The target is a cold shock domain-containing protein from Pseudomonas.

Target sequence: MVTGTVIFFNGESGLIRPEAGGDDISVSGTEIQGPGDKVLTEGQRVSYEPVLDPISKTLVATKVTPI

Starting nanobody (VHH), numbered sequentially: QVQLVETGGGLVQTGGSLRLSCKASGRTESIDVLGWFRQAPGKERDFVAKILVENGRTTYADSVKGRFTISRDNASNMVYLLMNNLKPEDTAVYYCAAIASIGISKYGIIFRWYWGQGTQVTVSS

Structure prediction before any mutation:
């Protein structure tokens, strides 16, 4: 699943709640695509590509695009 | 590693007030968000209130706005939920919750939820 809602963002990093369910997934401002600031707003709907982080063994959001 | 312990639950009459407390311990410097959730019997755990550590910004569920107040004491790692004008619908187990960083990947900071054990609040009619 590739869409979700931002539930928290501290100006640099945050969490996305996947629309299809499952665990919340981390996002960095450096992964935000498109023009403008590298920040997200709580409640903002995004698309993303989940990638497994091998150290933490958790999915993280990459290529995050506001929709 | 963050530990959260709630206190202050109990029985209160409709219209009454109660203050819940939550003590955070462990890697408390990694905490970015503190908050409260509640779970009534047979229902899913629902968001109640949260506070951002960075700037103190608060967010409340619509059902509690104007009645509940979340606050935090930075020095003591305490977070509080002041509940006024309580209603029978507020009856639930209340959970303290935190979002904290657990490390850094090449994709940025990794966050995780942490939960307390819960404290029962019962509002009698």

All structures and binding effects here are model predictions, and experiments might show something different.

## Variant 1

The binder changes from I to R at position 104, in CDR3, where isoleucine makes no lasting target contact. The calculation rates the variant about level with the starting design, which is retained. R104 only grazes target E12, probably too lightly for their opposite charges to matter.

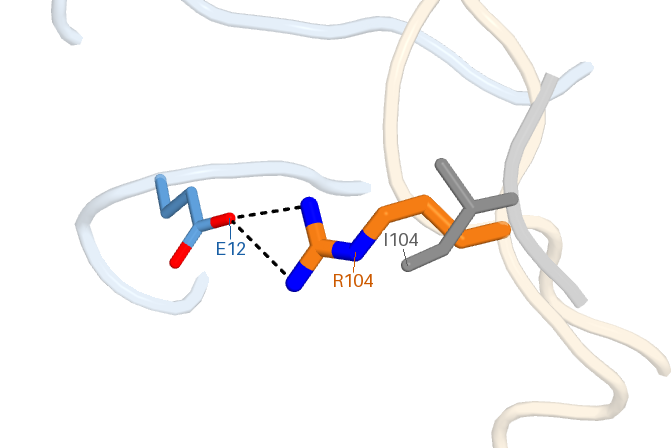
I to R at position 104 with target E12, showing the old side chain in gray, the new in orange and target residues in blue. Each close-up shows one of several predicted models, with close polar atoms joined by dashes; the text follows the consensus of the predictions, so the two can differ.

## Variant 2

Two CDR3 mutations are combined: I to P at position 99 and Y to H at position 107. I99 rests against target F8 and L15, and Y107 against target V51, V60 and T62. The variant is far inferior by the score. No reliable binding pose emerges; either mutation could disturb a largely nonpolar contact.

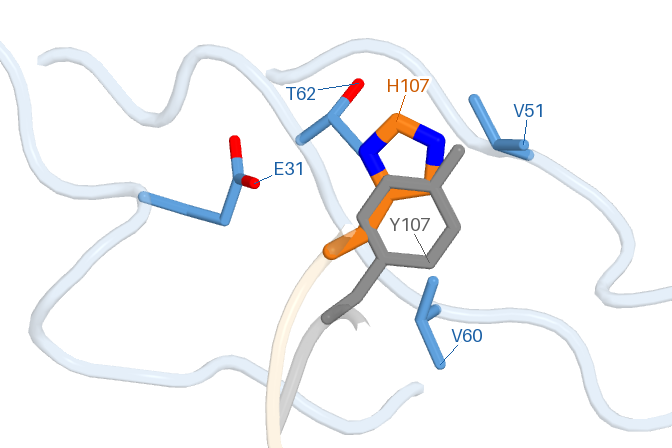
Y to H at position 107, with target E31, V51, V60 and T62.

## Variant 3

CDR3 changes from K to R at position 106 and R to G at position 112. K106 has no persistent contact, and R112 merely brushes target T58. The calculation favors this variant, making it the best design so far. R106 forms a backbone hydrogen bond with target D53, G112 has no stable contact, and binder I109 loses its packing against target S13. Glycine may let the loop settle differently, but neither mutation is tested alone.

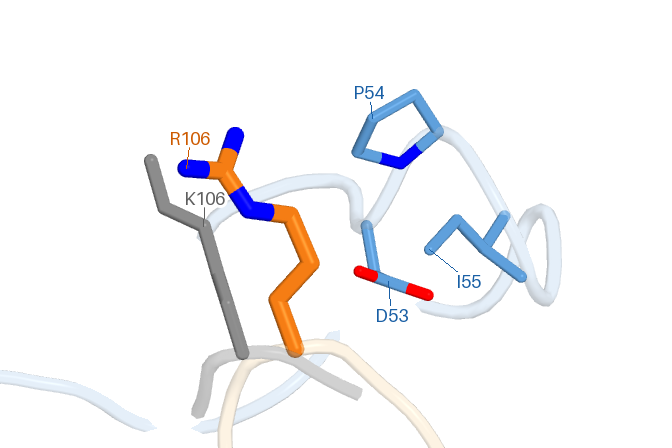
K to R at position 106, with target D53, P54 and I55.

## Variant 4

The mutations are Y to M at position 107 and W to T at position 113. Y107 lies against target E31, V51, V60 and T62, while W113 covers target L15 and hydrogen-bonds to target D24. A much weaker binder than variant 3 is expected. M107 only skims target S28, T30 and E31, and T113 keeps the hydrogen bond but leaves L15. Binder I110 gains contact with target S26, which probably cannot compensate for losing two aromatic rings.

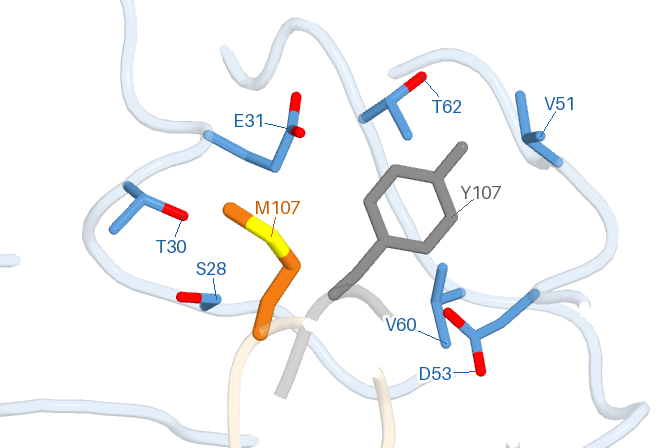
Y to M at position 107, with target E31, V51, V60 and T62 among the residues drawn.

## Variant 5

CDR2 changes from L to G at position 52, which has no regular contact with the target. The score is essentially unchanged, and variant 3 remains the best design so far. Glycine makes no stable contact either, suggesting that this side chain contributes little.

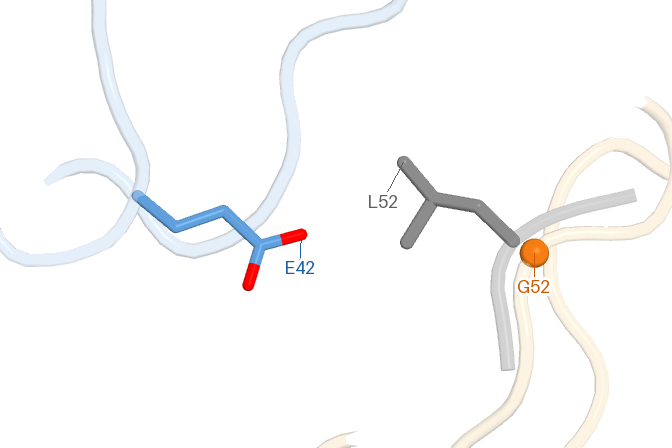
L to G at position 52, with target E42.

## Variant 6

The mutation is S to R at position 105, where the CDR3 serine sits against target D53. It is strongly disfavored by the calculation. The variant has no dependable pose. Although arginine complements aspartate in charge, it may be too large for this site.

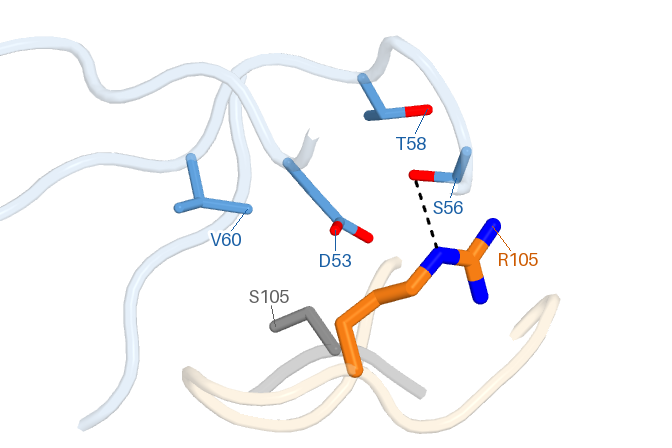
S to R at position 105, with target D53, S56, T58 and V60.

## Variant 7

T to V at position 59, in CDR2, accompanies I to E at position 110, in CDR3. T59 lightly touches target E42, and I110 contacts target T58. By the score, the pair is far inferior to variant 3. V59 keeps the faint contact. E110 meets target S26 and V60 and hydrogen-bonds to target S56 and T58, but brings its negative charge near target D53. Repulsion is a plausible cause, though the mutations are not separated.

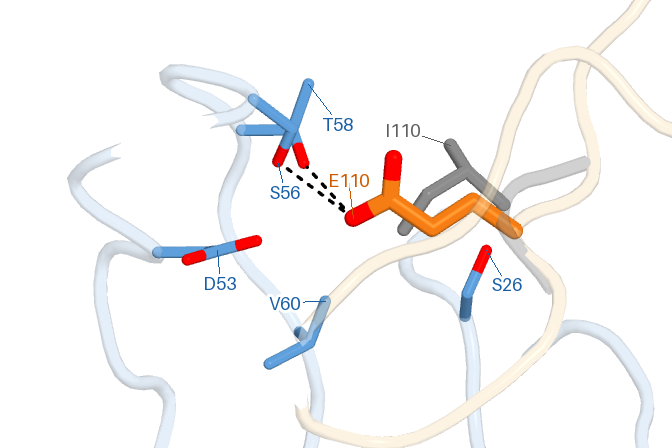
I to E at position 110, with target S26, D53, S56, T58 and V60.

## Variant 8

CDR3 changes from F to S at position 111. The phenylalanine lies across target F8, S13, G14 and L15, with a backbone hydrogen bond to target S26. The variant is expected to be a stronger binder and replaces variant 3 as the best design so far.

S111 gives up F8, keeps the G14, L15 and S26 contacts, and hydrogen-bonds to S13. Binder Y107 also gains a backbone hydrogen bond with target T30, and binder I110 reaches target V60. A small polar residue appears to pair well with the target serine and may let the loop sit closer.

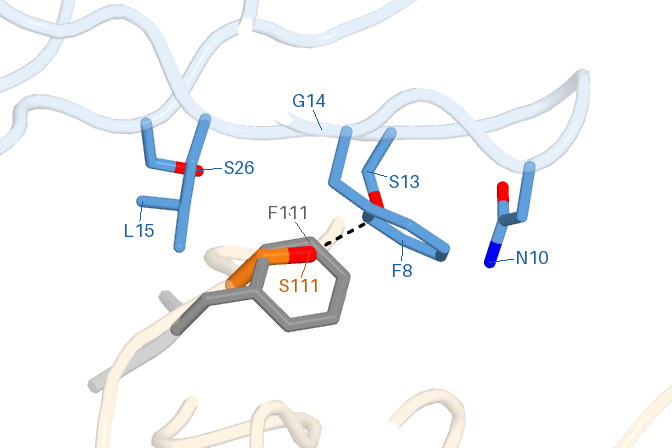
F to S at position 111, with target F8, N10, S13, G14, L15 and S26.

## Variant 9

D to Y at position 32, in CDR1, is paired with I to R at position 104. D32 contacts target F8 and N10, hydrogen-bonding to the latter, while I104 now grazes target D53 and S56. The variant is superior by the score and becomes the best design so far.

Y32 retains only F8, and R104 brushes target D53, I55 and S56. Binder I109 and S111 gain backbone hydrogen bonds with target S13, though S111 leaves target G14. Aromatic packing on F8 may help, since arginine at 104 was neutral in variant 1, but that was a different background and the credit remains uncertain.

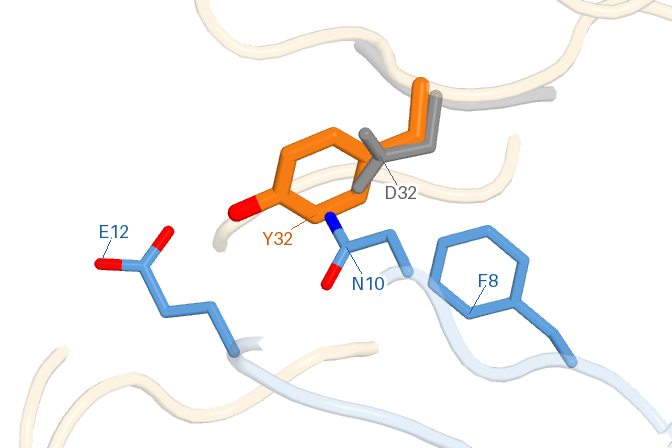
D to Y at position 32, with target F8, N10 and E12.

## Variant 10

The mutations are I to V at position 99 and Y to P at position 107. I99 contacts target F8 and L15; Y107 lies against target E31, V60 and T62 and forms a backbone hydrogen bond with target T30. The calculation heavily disfavors the pair relative to variant 9. No pose is well defined. Both side chains shrink, and proline restricts the backbone, so either mutation could contribute.

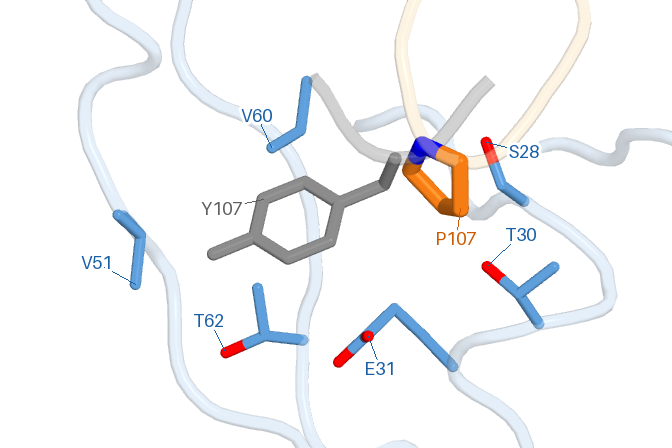
Y to P at position 107, overlaid on the earlier design's pose, with target T30, E31, V60 and T62 among the residues drawn.

## Variant 11

The binder changes from S to D at position 105, which abuts target D53. Binding is expected to be much weaker. The model finds no convincing pose, perhaps because aspartate adds both bulk and a like charge beside D53.

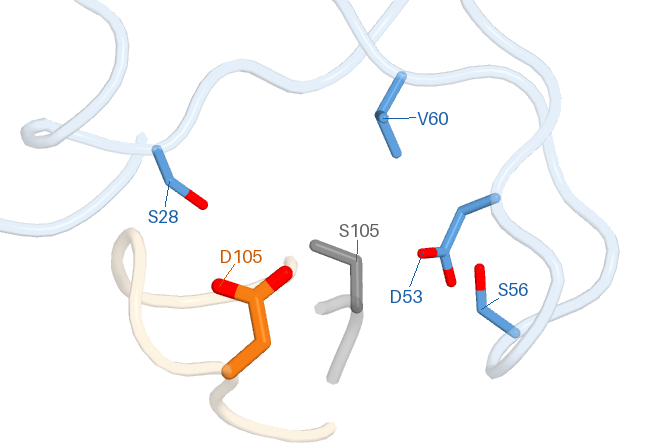
S to D at position 105, overlaid on the earlier design's pose, with target S28, D53, S56 and V60.

## Variant 12

R to V at position 104 is combined with S to D at position 105. R104 skims target D53, I55 and S56, and S105 rests on D53. This variant is far inferior by the score and has no reliable pose. Aspartate alone has that effect in variant 11, so little can be inferred about valine.

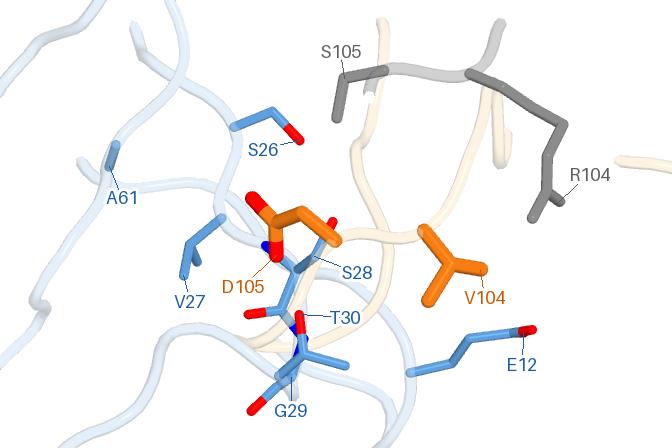
R to V at position 104 and S to D at position 105, overlaid on the earlier design's pose, with target E12, S26, S28 and T30 among the residues drawn.

## Variant 13

CDR3 changes from Y to R at position 107 and S to F at position 111. Y107 engages target T30, E31, V60 and T62; S111 hydrogen-bonds to target S13 and S26 and touches target L15. The pair is strongly disfavored against variant 9.

R107 forms a salt bridge with E31 and a backbone hydrogen bond with target S28, but loses T30 and V60. F111 regains target F8 but forfeits the hydrogen bonds to S13, and binder I110 also leaves V60. Reversing the gain of variant 8 probably explains some of the decline, and the salt bridge does not rescue it.

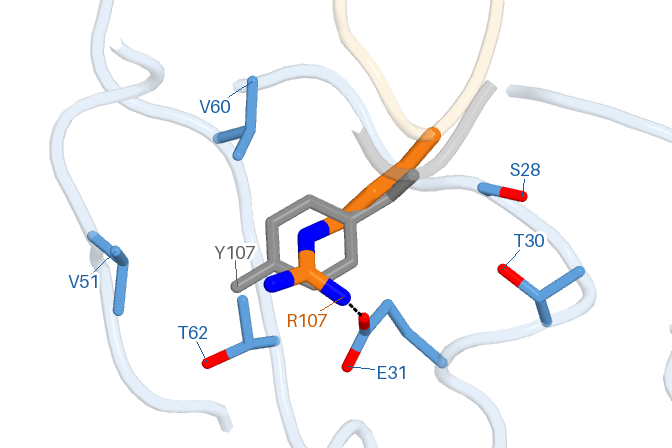
Y to R at position 107, with target S28, T30, E31, V51, V60 and T62.

## Variant 14

Y to H at position 107 comes with G to A at position 108. Y107 contacts target T30, E31, V60 and T62, and G108 just reaches target S28. The expected result is a far weaker binder, for which no trustworthy pose is found. Histidine may cover the tyrosine's site poorly, or alanine may constrain the loop.

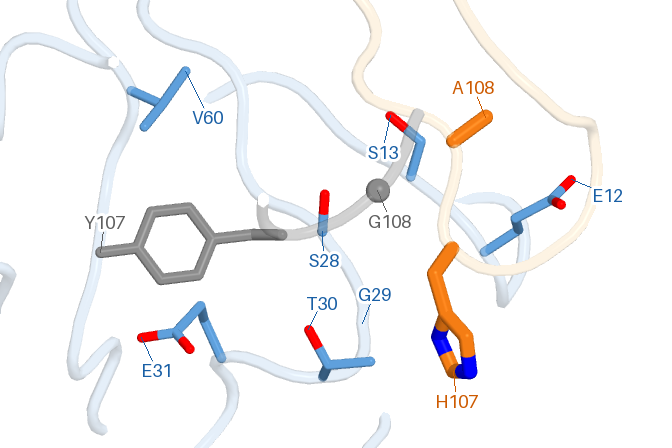
Y to H at position 107 and G to A at position 108, overlaid on the earlier design's pose, with target S28, T30, E31 and V60 among the residues drawn.

## Variant 15

The mutation is S to T at position 105, next to target D53. The variant is inferior by the score, though less severely than those with arginine or aspartate here. T105 keeps the D53 contact, and binder Y32 gains contacts with target N10 and E12, as does binder Y107 with target V51. However, binder I109 and S111 lose their backbone hydrogen bonds with target S13. Even one extra methyl group seems to shift the loop.

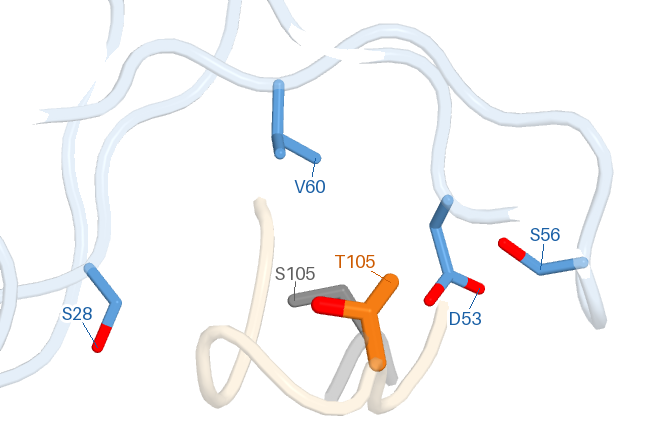
S to T at position 105, with target S28, D53, S56 and V60.

## Variant 16

R to V at position 106 is paired with S to R at position 111. R106 has a backbone hydrogen bond with target D53, and S111 engages target S13, L15 and S26. The calculation strongly disfavors this variant.

V106 preserves the D53 bond and adds contacts with target P54 and I55, while R111 forms a salt bridge with target E12. Yet backbone hydrogen bonds disappear between binder Y107 and target T30, and between binder positions 109 and 111 and target S13. Bulk at 111 may displace the loop, although valine could also contribute.

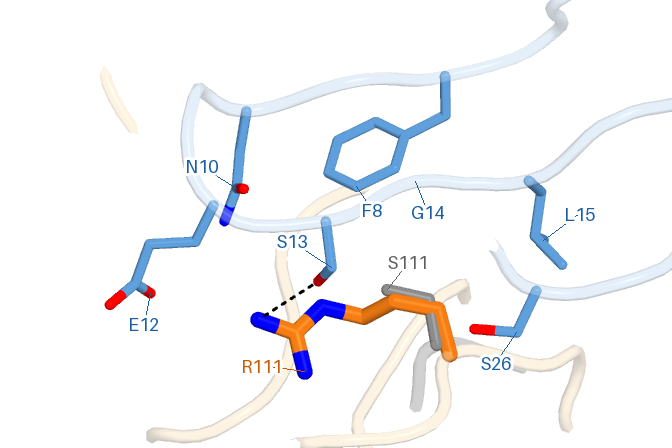
S to R at position 111, with target E12, S13, L15 and S26 among the residues drawn.

## Final design and target preferences

Variant 9 is the best overall and is far superior to the start by the score, with a confidently predicted interface. It carries the mutations of variants 3, 8 and 9, giving Y32, R104, R106, S111 and G112.

Final sequence: QVQLVETGGGLVQTGGSLRLSCKASGRTESIYVLGWFRQAPGKERDFVAKILVENGRTTYADSVKGRFTISRDNASNMVYLLMNNLKPEDTAVYYCAAIASIGRSRYGIISGWYWGQGTQVTVSS

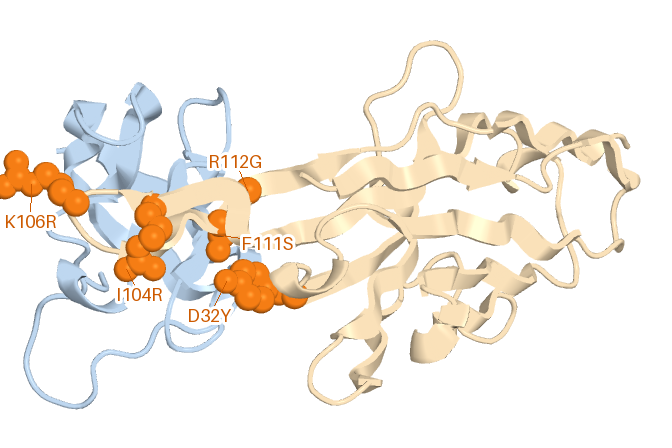
The final complex, with the target in pale blue, the binder in pale orange and side chains that differ from the start as orange spheres.

The predictions favor nonpolar cover for target I7, F8 and L15, supplied by binder Y32, V33, I99 and W113. Binder Y107 and I110 cover the area around target V60, and binder K50 forms a salt bridge with target E42. Every replacement of Y107 fares poorly, though always alongside another mutation.

The calculation also appears to reward backbone hydrogen bonds between CDR3 and target S13, S26, S28, T30 and D53. The clearest preferences are for small, polar serine at binder position 105, against D53, and at position 111, against S13. The predictions argue against larger residues at these two positions, acidic side chains near D53, and salt bridges gained at the expense of the loop's backbone contacts.